# A nanobody against ribosomal protein uL14c

The starting design is a 120-residue nanobody that lies across strands and neighbouring loops of large ribosomal subunit protein uL14c from Psilotum nudum. Every structure and binding effect described here is computed, not measured.

Target: MIQPQSYLKVTDNSGARKLMCIRILGTNNCKYANTGDTIIAVVKESVPNMPVKKSEIVRAVIVRTRKEMKRDNGIIIRFDDNAAVVINREGNLKGTRVHGPVDRELWKKNFTKIVSLAPEAF

Starting nanobody: DVQLVESGGGLVQPGGSLRLSCAASGDISSDFLVGWYRQAPGKQRELVATIIDDTNIFYADSVKGRFTISRDNAKNTVYLQMNSLRPEDTAVYYCNADNIESTSDDGDYWGQGTLVTVSS

In silico complex, binder last:
């Protein structure tokens, strides 16, 4: 479960590598974030000479989680880590590539660009 | 509209203390992520500390344990208490207020900055 102080891997080419969640956007009734939720995070690790810097505050969309999720066909899916991609305030990706698998439930939540850039969706 | 005015900067000796204030002209309720940033000459602006919801506070590693951010909602003001100041803390300090629920660029406000100089 993702909450403030949780760490997430960054799976895009924005320059961020690791994020720490500060706040979950869009609801005060849920203490945890899931795939498709937007968070405010601080960049804990970054690639040198890229636009996104260590200690920068960014917005990010969760693209996969370790939490088990039951799909419509009864199959239970979980990922090996929690990961996110970095977005701007308008909701557009800062990166141009997404690495590794994303949760295909993002398609249902209208994150079609993220899914289209990912090598796999499960 | 939100306007931010920083104050409290000045010249201080190493080991000294200063308290910065960020007074807002508009409501900076719990929907705002308020932060202090600093920019030393020739360097990029860096995050120092942030506060949202009185309970979600982050400090940069370089200031953790020395600086304290706080909010006074009645005065619509955010403070940065800076203790055990070092020469490397010398910079212009900027207040930022970001309406985190806004989807447009006009939800992000900056002050004009206040100079802090730490020197013998």
């Amino acid at each position: 479960m993702i909450q403030p102080q949780s760490y997430l891997k960054v799976t895009d080419n924005s320059g961020a590598r690791k994020l720490m969640c500060i706040r979950i956007l869009g609801t005060n009734n849920c203490k945890y974030a899931n795939t498709g939720d937007t968070i405010i995070a601080v960049v804990k690790e970054s690639v040198p000479n890229m636009p996104v810097k260590k200690s920068e505050i960014v917005r990010a969309v969760i693209v996969r989680t370790r939490k088990e999720m039951k799909r419509d066909n009864g199959i239970i899916i979980r990922f090996d880590d929690n990961a996110a991609v970095v977005i701007n305030r308008e909701g557009n990706l800062k990166g141009t590539r997404v690495h590794g698998p994303v949760d295909r439930e993002l398609w249902k939540k209208n994150f079609t660009k993220i899914v289209s850039l990912a090598p796999e969706a499960f | 509209d939100v306007q931010l005015v920083e104050s409290g900067g000045g010249l201080v000796q190493p080991g000294g203390s200063l308290r910065l204030s960020c007074a807002a002209s508009g409501d900076i309720s719990s929907d705002f992520l308020v932060g202090w940033y600093r920019q030393a000459p020739g360097k990029q602006r860096e995050l120092v500390a942030t506060i949202i919801d009185d309970t979600n506070i982050f400090y940069a590693d370089s200031v953790k344990g020395r600086f304290t951010i706080s909010r006074d909602n009645a005065k619509n003001t955010v403070y940065l208490q800076m203790n055990s100041l070092r020469p490397e803390d010398t910079a212009v300090y900027y207040c930022n207020a970001d309406n985190i629920e806004s989807t447009s660029d006009d939800g992000d406000y900056w002050g004009q900055g206040t100079l802090v100089t730490v020197s013998s």

Numbering is sequential along each chain, not by an antibody scheme. The binder's CDR1 and CDR2 meet target Arg23, with Asp53 forming a salt bridge, while binder Leu47 and Phe58 cover nearby hydrophobic residues. CDR3 sets Ile100 against the target's strands and runs alongside target Arg89. Each mutant is built on, and compared with, the best design so far, called the incumbent.

## CDR3 along target Arg89 and Leu25

The first mutant is Gly107→Leu, at a CDR3 position that grazes target Arg89. It is predicted to weaken binding. No reliable pose emerges, so the cause is uncertain, but the loop may lack room for a large side chain here.

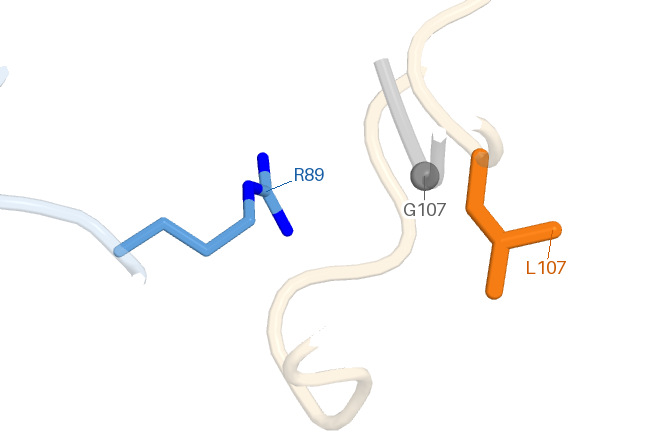
Gly107→Leu near target Arg89, with the old side chain gray, the new one orange and target residues blue, as in all the close-ups. These views use one predicted model apiece and draw its polar contacts as dashes; the text follows the consensus of the predictions, so the two can differ.

Asp105→Glu lengthens a binder side chain that sits near the like charge of target Glu90. Predicted binding is essentially unchanged, and the starting design remains the incumbent. The glutamate only brushes target Arg89, so it apparently keeps the charge without finding a firm partner.

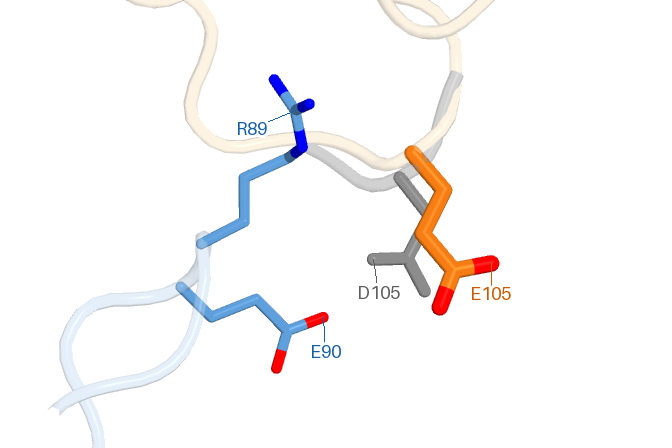
Asp105→Glu with target Arg89 and Glu90.

Asp98→Trp and Thr103→Glu come together in CDR3, where Asp98 forms a salt bridge with target Arg89 and Thr103 lightly touches Arg89 and Glu90. The pair is predicted to weaken binding, and the mutant cannot be placed with confidence. Losing the salt bridge is a plausible cause, though tryptophan's bulk or an extra acid near Glu90 could also matter.

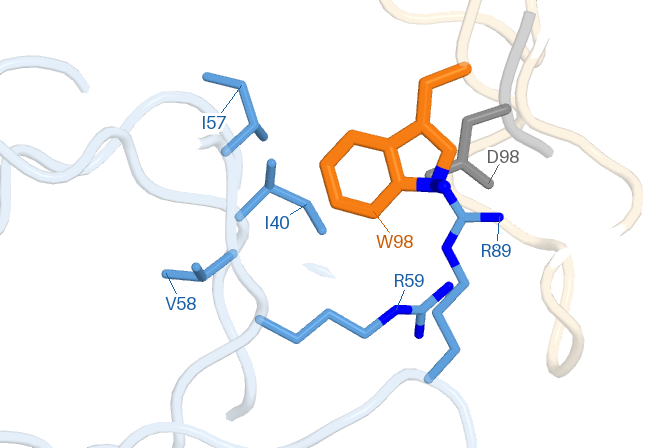
Asp98→Trp with target Ile40, Ile57, Arg59 and Arg89.

Ile100→Val trims one carbon from a binder residue that rests on target Arg23, Leu25 and Ile40 and makes a backbone hydrogen bond to Arg59. This is predicted to strengthen binding greatly, and the mutant becomes the incumbent. Valine keeps those contacts except the one with Arg23. Meanwhile, binder Glu101 gains a salt bridge to Arg23 and a hydrogen bond to the backbone of target Gly26. The smaller side chain probably lets the loop settle so that its neighbour can engage.

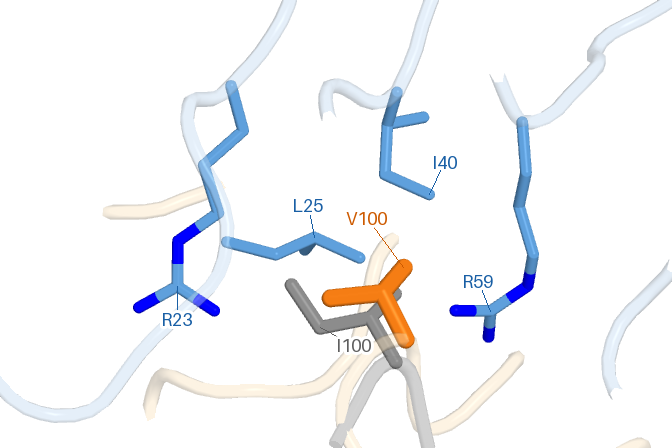
Ile100→Val with target Arg23, Leu25, Ile40 and Arg59.

## CDR1 and CDR2 at target Arg23

The next mutant combines Ser30→Gln in CDR1 with Ile52→Tyr in CDR2. In the incumbent, Ser30 just reaches target Arg23 and Ile52 lies against it. A large loss of binding is predicted, with no dependable pose. Both replacements are bigger and may crowd the arginine, but their effects cannot be separated.

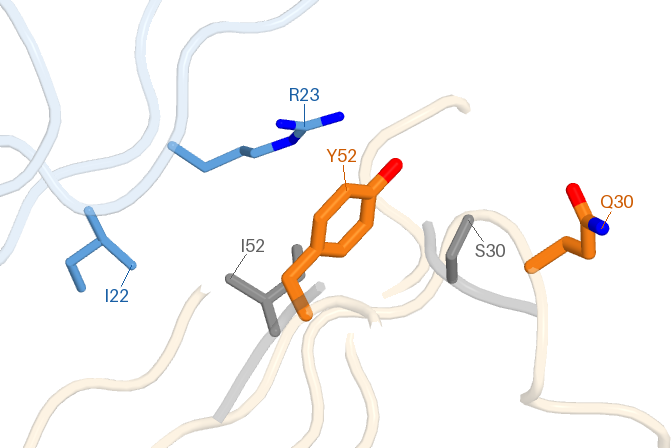
Ser30→Gln and Ile52→Tyr with target Ile22 and Arg23.

## The outer stretch of CDR3

Asp105→Lys and Asp108→Asn remove two negative charges from the binder. Asp105 now only skims target Arg89, and Asp108 has no lasting contact. Together they are predicted to strengthen binding, and both are carried forward. Lys105 and Asn108 touch the target no more than their predecessors did, so contacts do not explain the gain. A less negative loop may suit the neighbourhood of target Glu90.

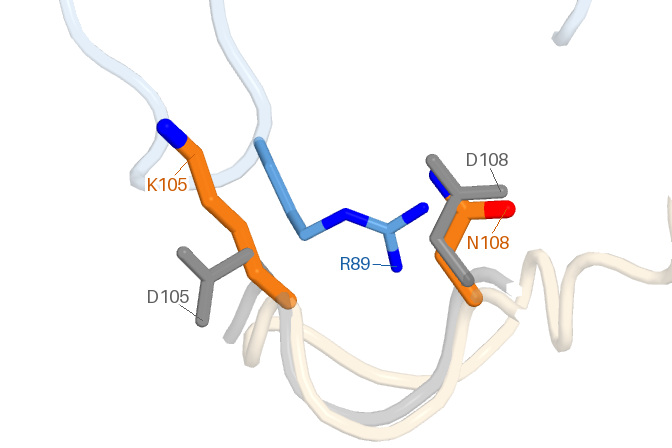
Asp105→Lys and Asp108→Asn, with target Arg89.

## Around target Ile22 to Gly26

Glu101→Asp is paired with Ser104→Gln. Binder Glu101 bridges to target Arg23, leans on Leu25 and hydrogen-bonds to the Gly26 backbone, while Ser104 bonds to Arg89 through its backbone. The mutant is predicted to weaken binding sharply. Gln104 keeps the backbone bond, but Asp101 retains only a faint touch on Leu25. Binder Gln44 gains contact with target Lys53, while Leu33, Asn56 and Ser102 each lose a contact. Aspartate is probably too short to do glutamate's job, although the mutation is not isolated.

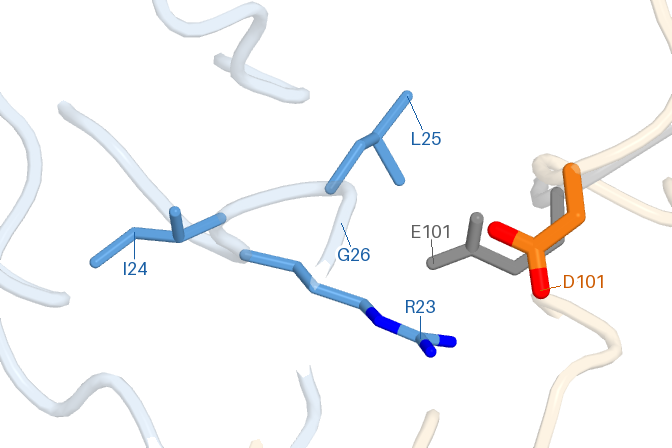
Glu101→Asp with target Arg23, Leu25 and Gly26.

Asn56→Thr replaces a CDR2 residue that hydrogen-bonds to the backbone of target Ile22, and Glu101→Arg reverses the charge facing Arg23. Predicted binding falls steeply. Thr56 merely brushes Ile22, and Arg101 keeps only the bond to Gly26. Binder Asp31 and Asp53 also lose their salt bridges to Arg23, though Asp98 gains one to target Arg59. Repulsion between Arg101 and Arg23 is a likely contributor.

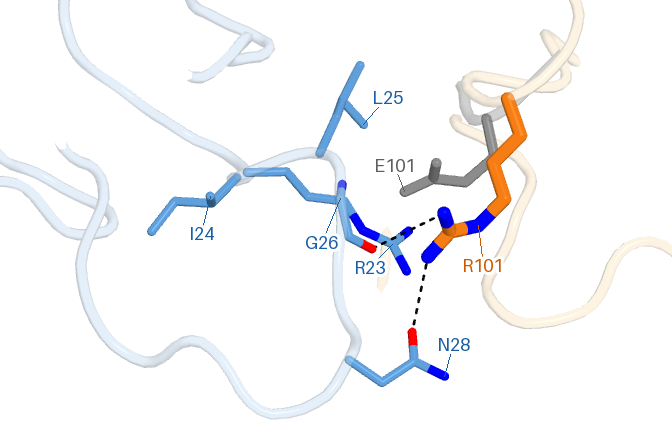
Glu101→Arg with target Arg23, Leu25, Gly26 and Asn28.

Another mutant joins Glu101→Arg to Ser102→Tyr, changing both the partner of target Arg23 and a serine whose backbone bonds to target Arg59 and Arg89. The combination is predicted to weaken binding severely. Its pose is too uncertain to read, but charge reversal and a bulky ring in a closely held loop are both plausible causes.

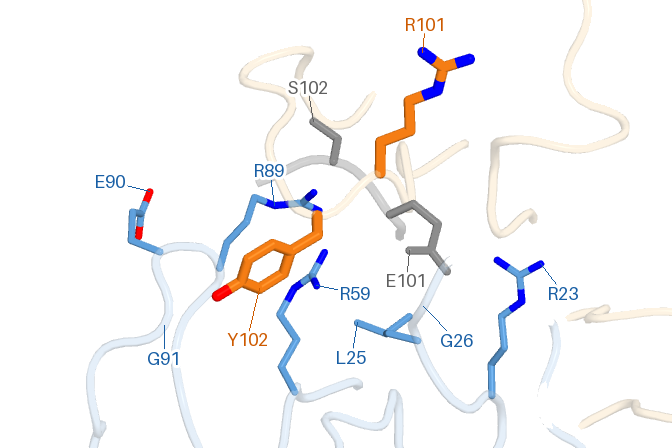
Glu101→Arg and Ser102→Tyr, laid onto the incumbent's pose, with target Arg23, Leu25, Arg59 and Arg89.

Leu33→Met alters a CDR1 residue nestled against target Ile22 and Ile57, while Glu101→Phe puts a ring at the position that meets Arg23, Leu25 and Gly26. Much weaker binding is predicted, and no convincing pose is found. Phenylalanine can supply neither a salt bridge nor a side-chain hydrogen bond, which may explain the loss. Methionine's share is unknown.

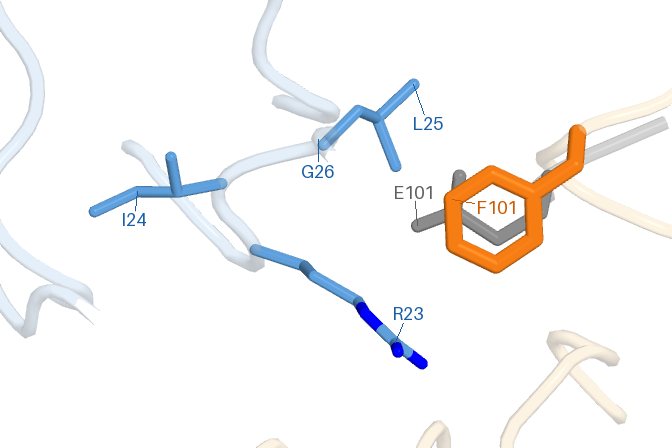
Glu101→Phe with target Arg23, Leu25 and Gly26.

Asp53→Tyr, on its own, replaces the CDR2 acid that pairs with target Arg23. It is predicted to weaken binding markedly. The tyrosine hydrogen-bonds to Arg23 and lies against both it and Asn28. Binder Lys105 also meets target Glu90, while Leu33 leaves target Ile57. The added contacts apparently cannot make up for the lost charge pair.

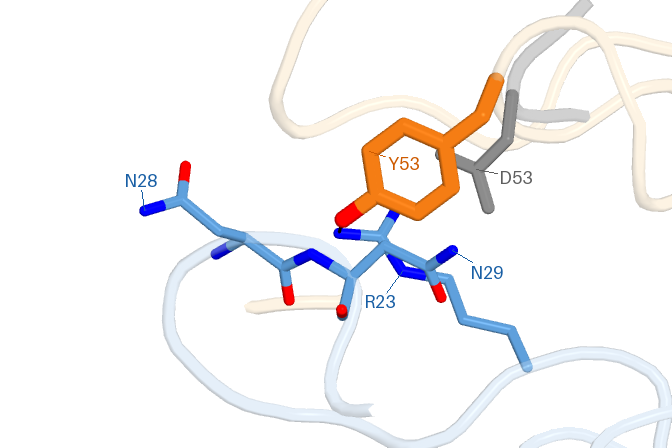
Asp53→Tyr with target Arg23, Asn28 and Asn29.

Glu101→Gln keeps the length of the side chain that meets target Arg23, Leu25 and Gly26, but removes its charge. Even this is predicted to weaken binding greatly. Glutamine only grazes Arg23, and binder Asn56 loses its bond to target Ile22. This single mutation suggests that the charge is essential, while the earlier aspartate mutant suggests that reach matters too.

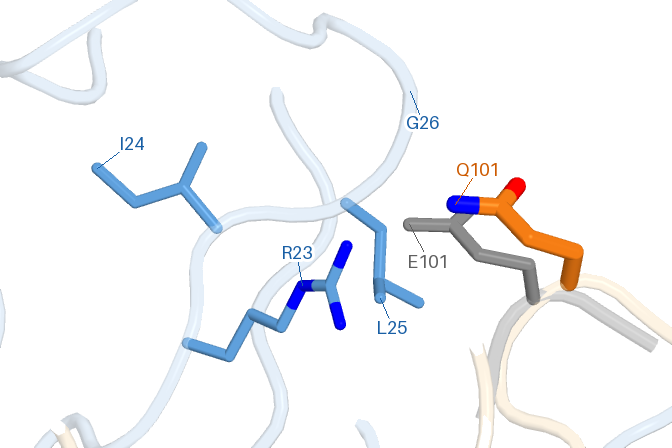
Glu101→Gln with target Arg23, Leu25 and Gly26.

## CDR2 beside target Ile22 and Arg23

Asn56→Thr returns, now with Gly107→Ala in CDR3. Asn56 bonds to the backbone of target Ile22, and Gly107 has no persistent contact. The pair is predicted to strengthen binding and becomes the incumbent. Thr56 trades the hydrogen bond for packing against Ile22, and Ala107 lightly touches target Arg89. Threonine's methyl group may suit the hydrophobic surface, and alanine may fit where leucine did not, but neither can be credited alone. The result also points to Arg101 as the main liability in the earlier Thr56 mutant.

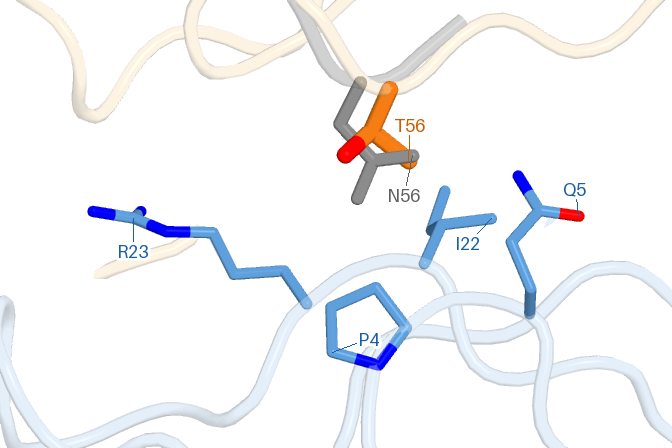
Asn56→Thr with target Pro4, Gln5, Ile22 and Arg23.

Thr50→Asn and Asp53→Tyr both fall in CDR2. Thr50 makes no regular contact, whereas Asp53 now lies against target Arg23 as well as forming its salt bridge. Binding is predicted to weaken substantially. Asn50 stays clear of the target, and Tyr53 rests on Ile22 and Arg23. Binder Glu101 gains a backbone bond to target Arg59, but Leu33, Leu47 and Ile52 each lose a packing contact. The missing charge pair is again the likeliest cause.

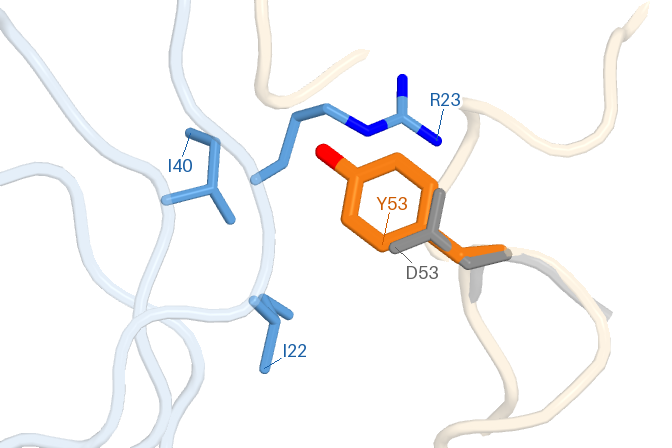
Asp53→Tyr, with the old binder laid onto the new pose, beside target Ile22, Arg23 and Ile40.

Asp53→Tyr is then made alone in the same incumbent, again replacing the acid held against target Arg23. The prediction is far weaker binding. This time the tyrosine finds no stable contact. Binder Ser30 and Ile57 pick up target Arg23 and Ile22 respectively, but Thr56 leaves Ile22, Phe58 leaves target Ser55, and Asp61 loses its salt bridge to target Lys54. The ring's contacts differ in each Tyr53 mutant, so the shared loss of the Arg23 salt bridge seems the best explanation.

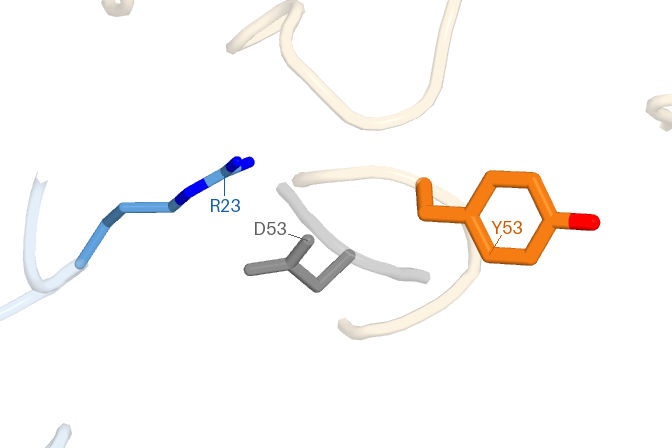
Asp53→Tyr with target Arg23.

## The whole interface

The best design carries Asn56→Thr, Ile100→Val, Asp105→Lys, Gly107→Ala and Asp108→Asn. It is predicted to bind far more strongly than the starting design, with moderate confidence in the modelled interface.

Final nanobody: DVQLVESGGGLVQPGGSLRLSCAASGDISSDFLVGWYRQAPGKQRELVATIIDDTTIFYADSVKGRFTISRDNAKNTVYLQMNSLRPEDTAVYYCNADNVESTSKDANYWGQGTLVTVSS

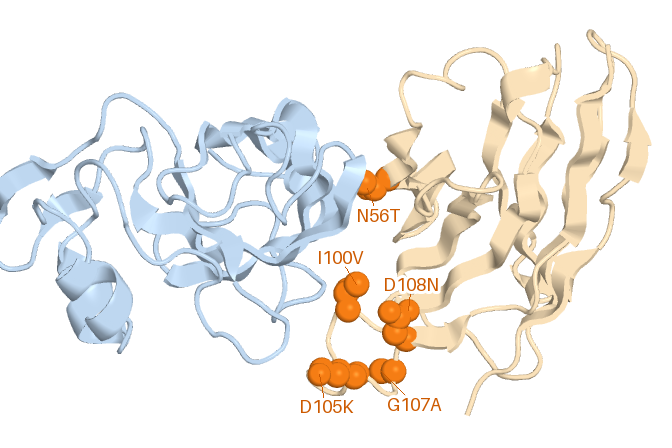
The final complex, with the target pale blue, the binder pale orange and side chains that differ from the start as orange spheres.

The predictions favor surrounding target Arg23 with the binder's acids Asp31, Asp53 and Glu101, with the clearest evidence for aspartate at 53 and glutamate at 101. They prefer valine to isoleucine at 100, against target Leu25 and Ile40. Binder Leu33, Leu47, Thr56 and Phe58 cover the hydrophobic surface of target Ile22, Val42 and Ile57, while Ile52 rests on Arg23. Binder Asp61 pairs with target Lys54 and Asp98 with Arg89, and the CDR3 backbone at 99, 100, 102 and 104 holds target Arg59 and Arg89.

Away from these anchors, the predictions lean toward a small residue at 107 and less negative charge across 105 and 108. They disfavor neutralizing, shortening or reversing Glu101, and replacing Asp53 with tyrosine. Bulky residues at 52, 98 and 102 also look best avoided, though each was tried only alongside another mutation.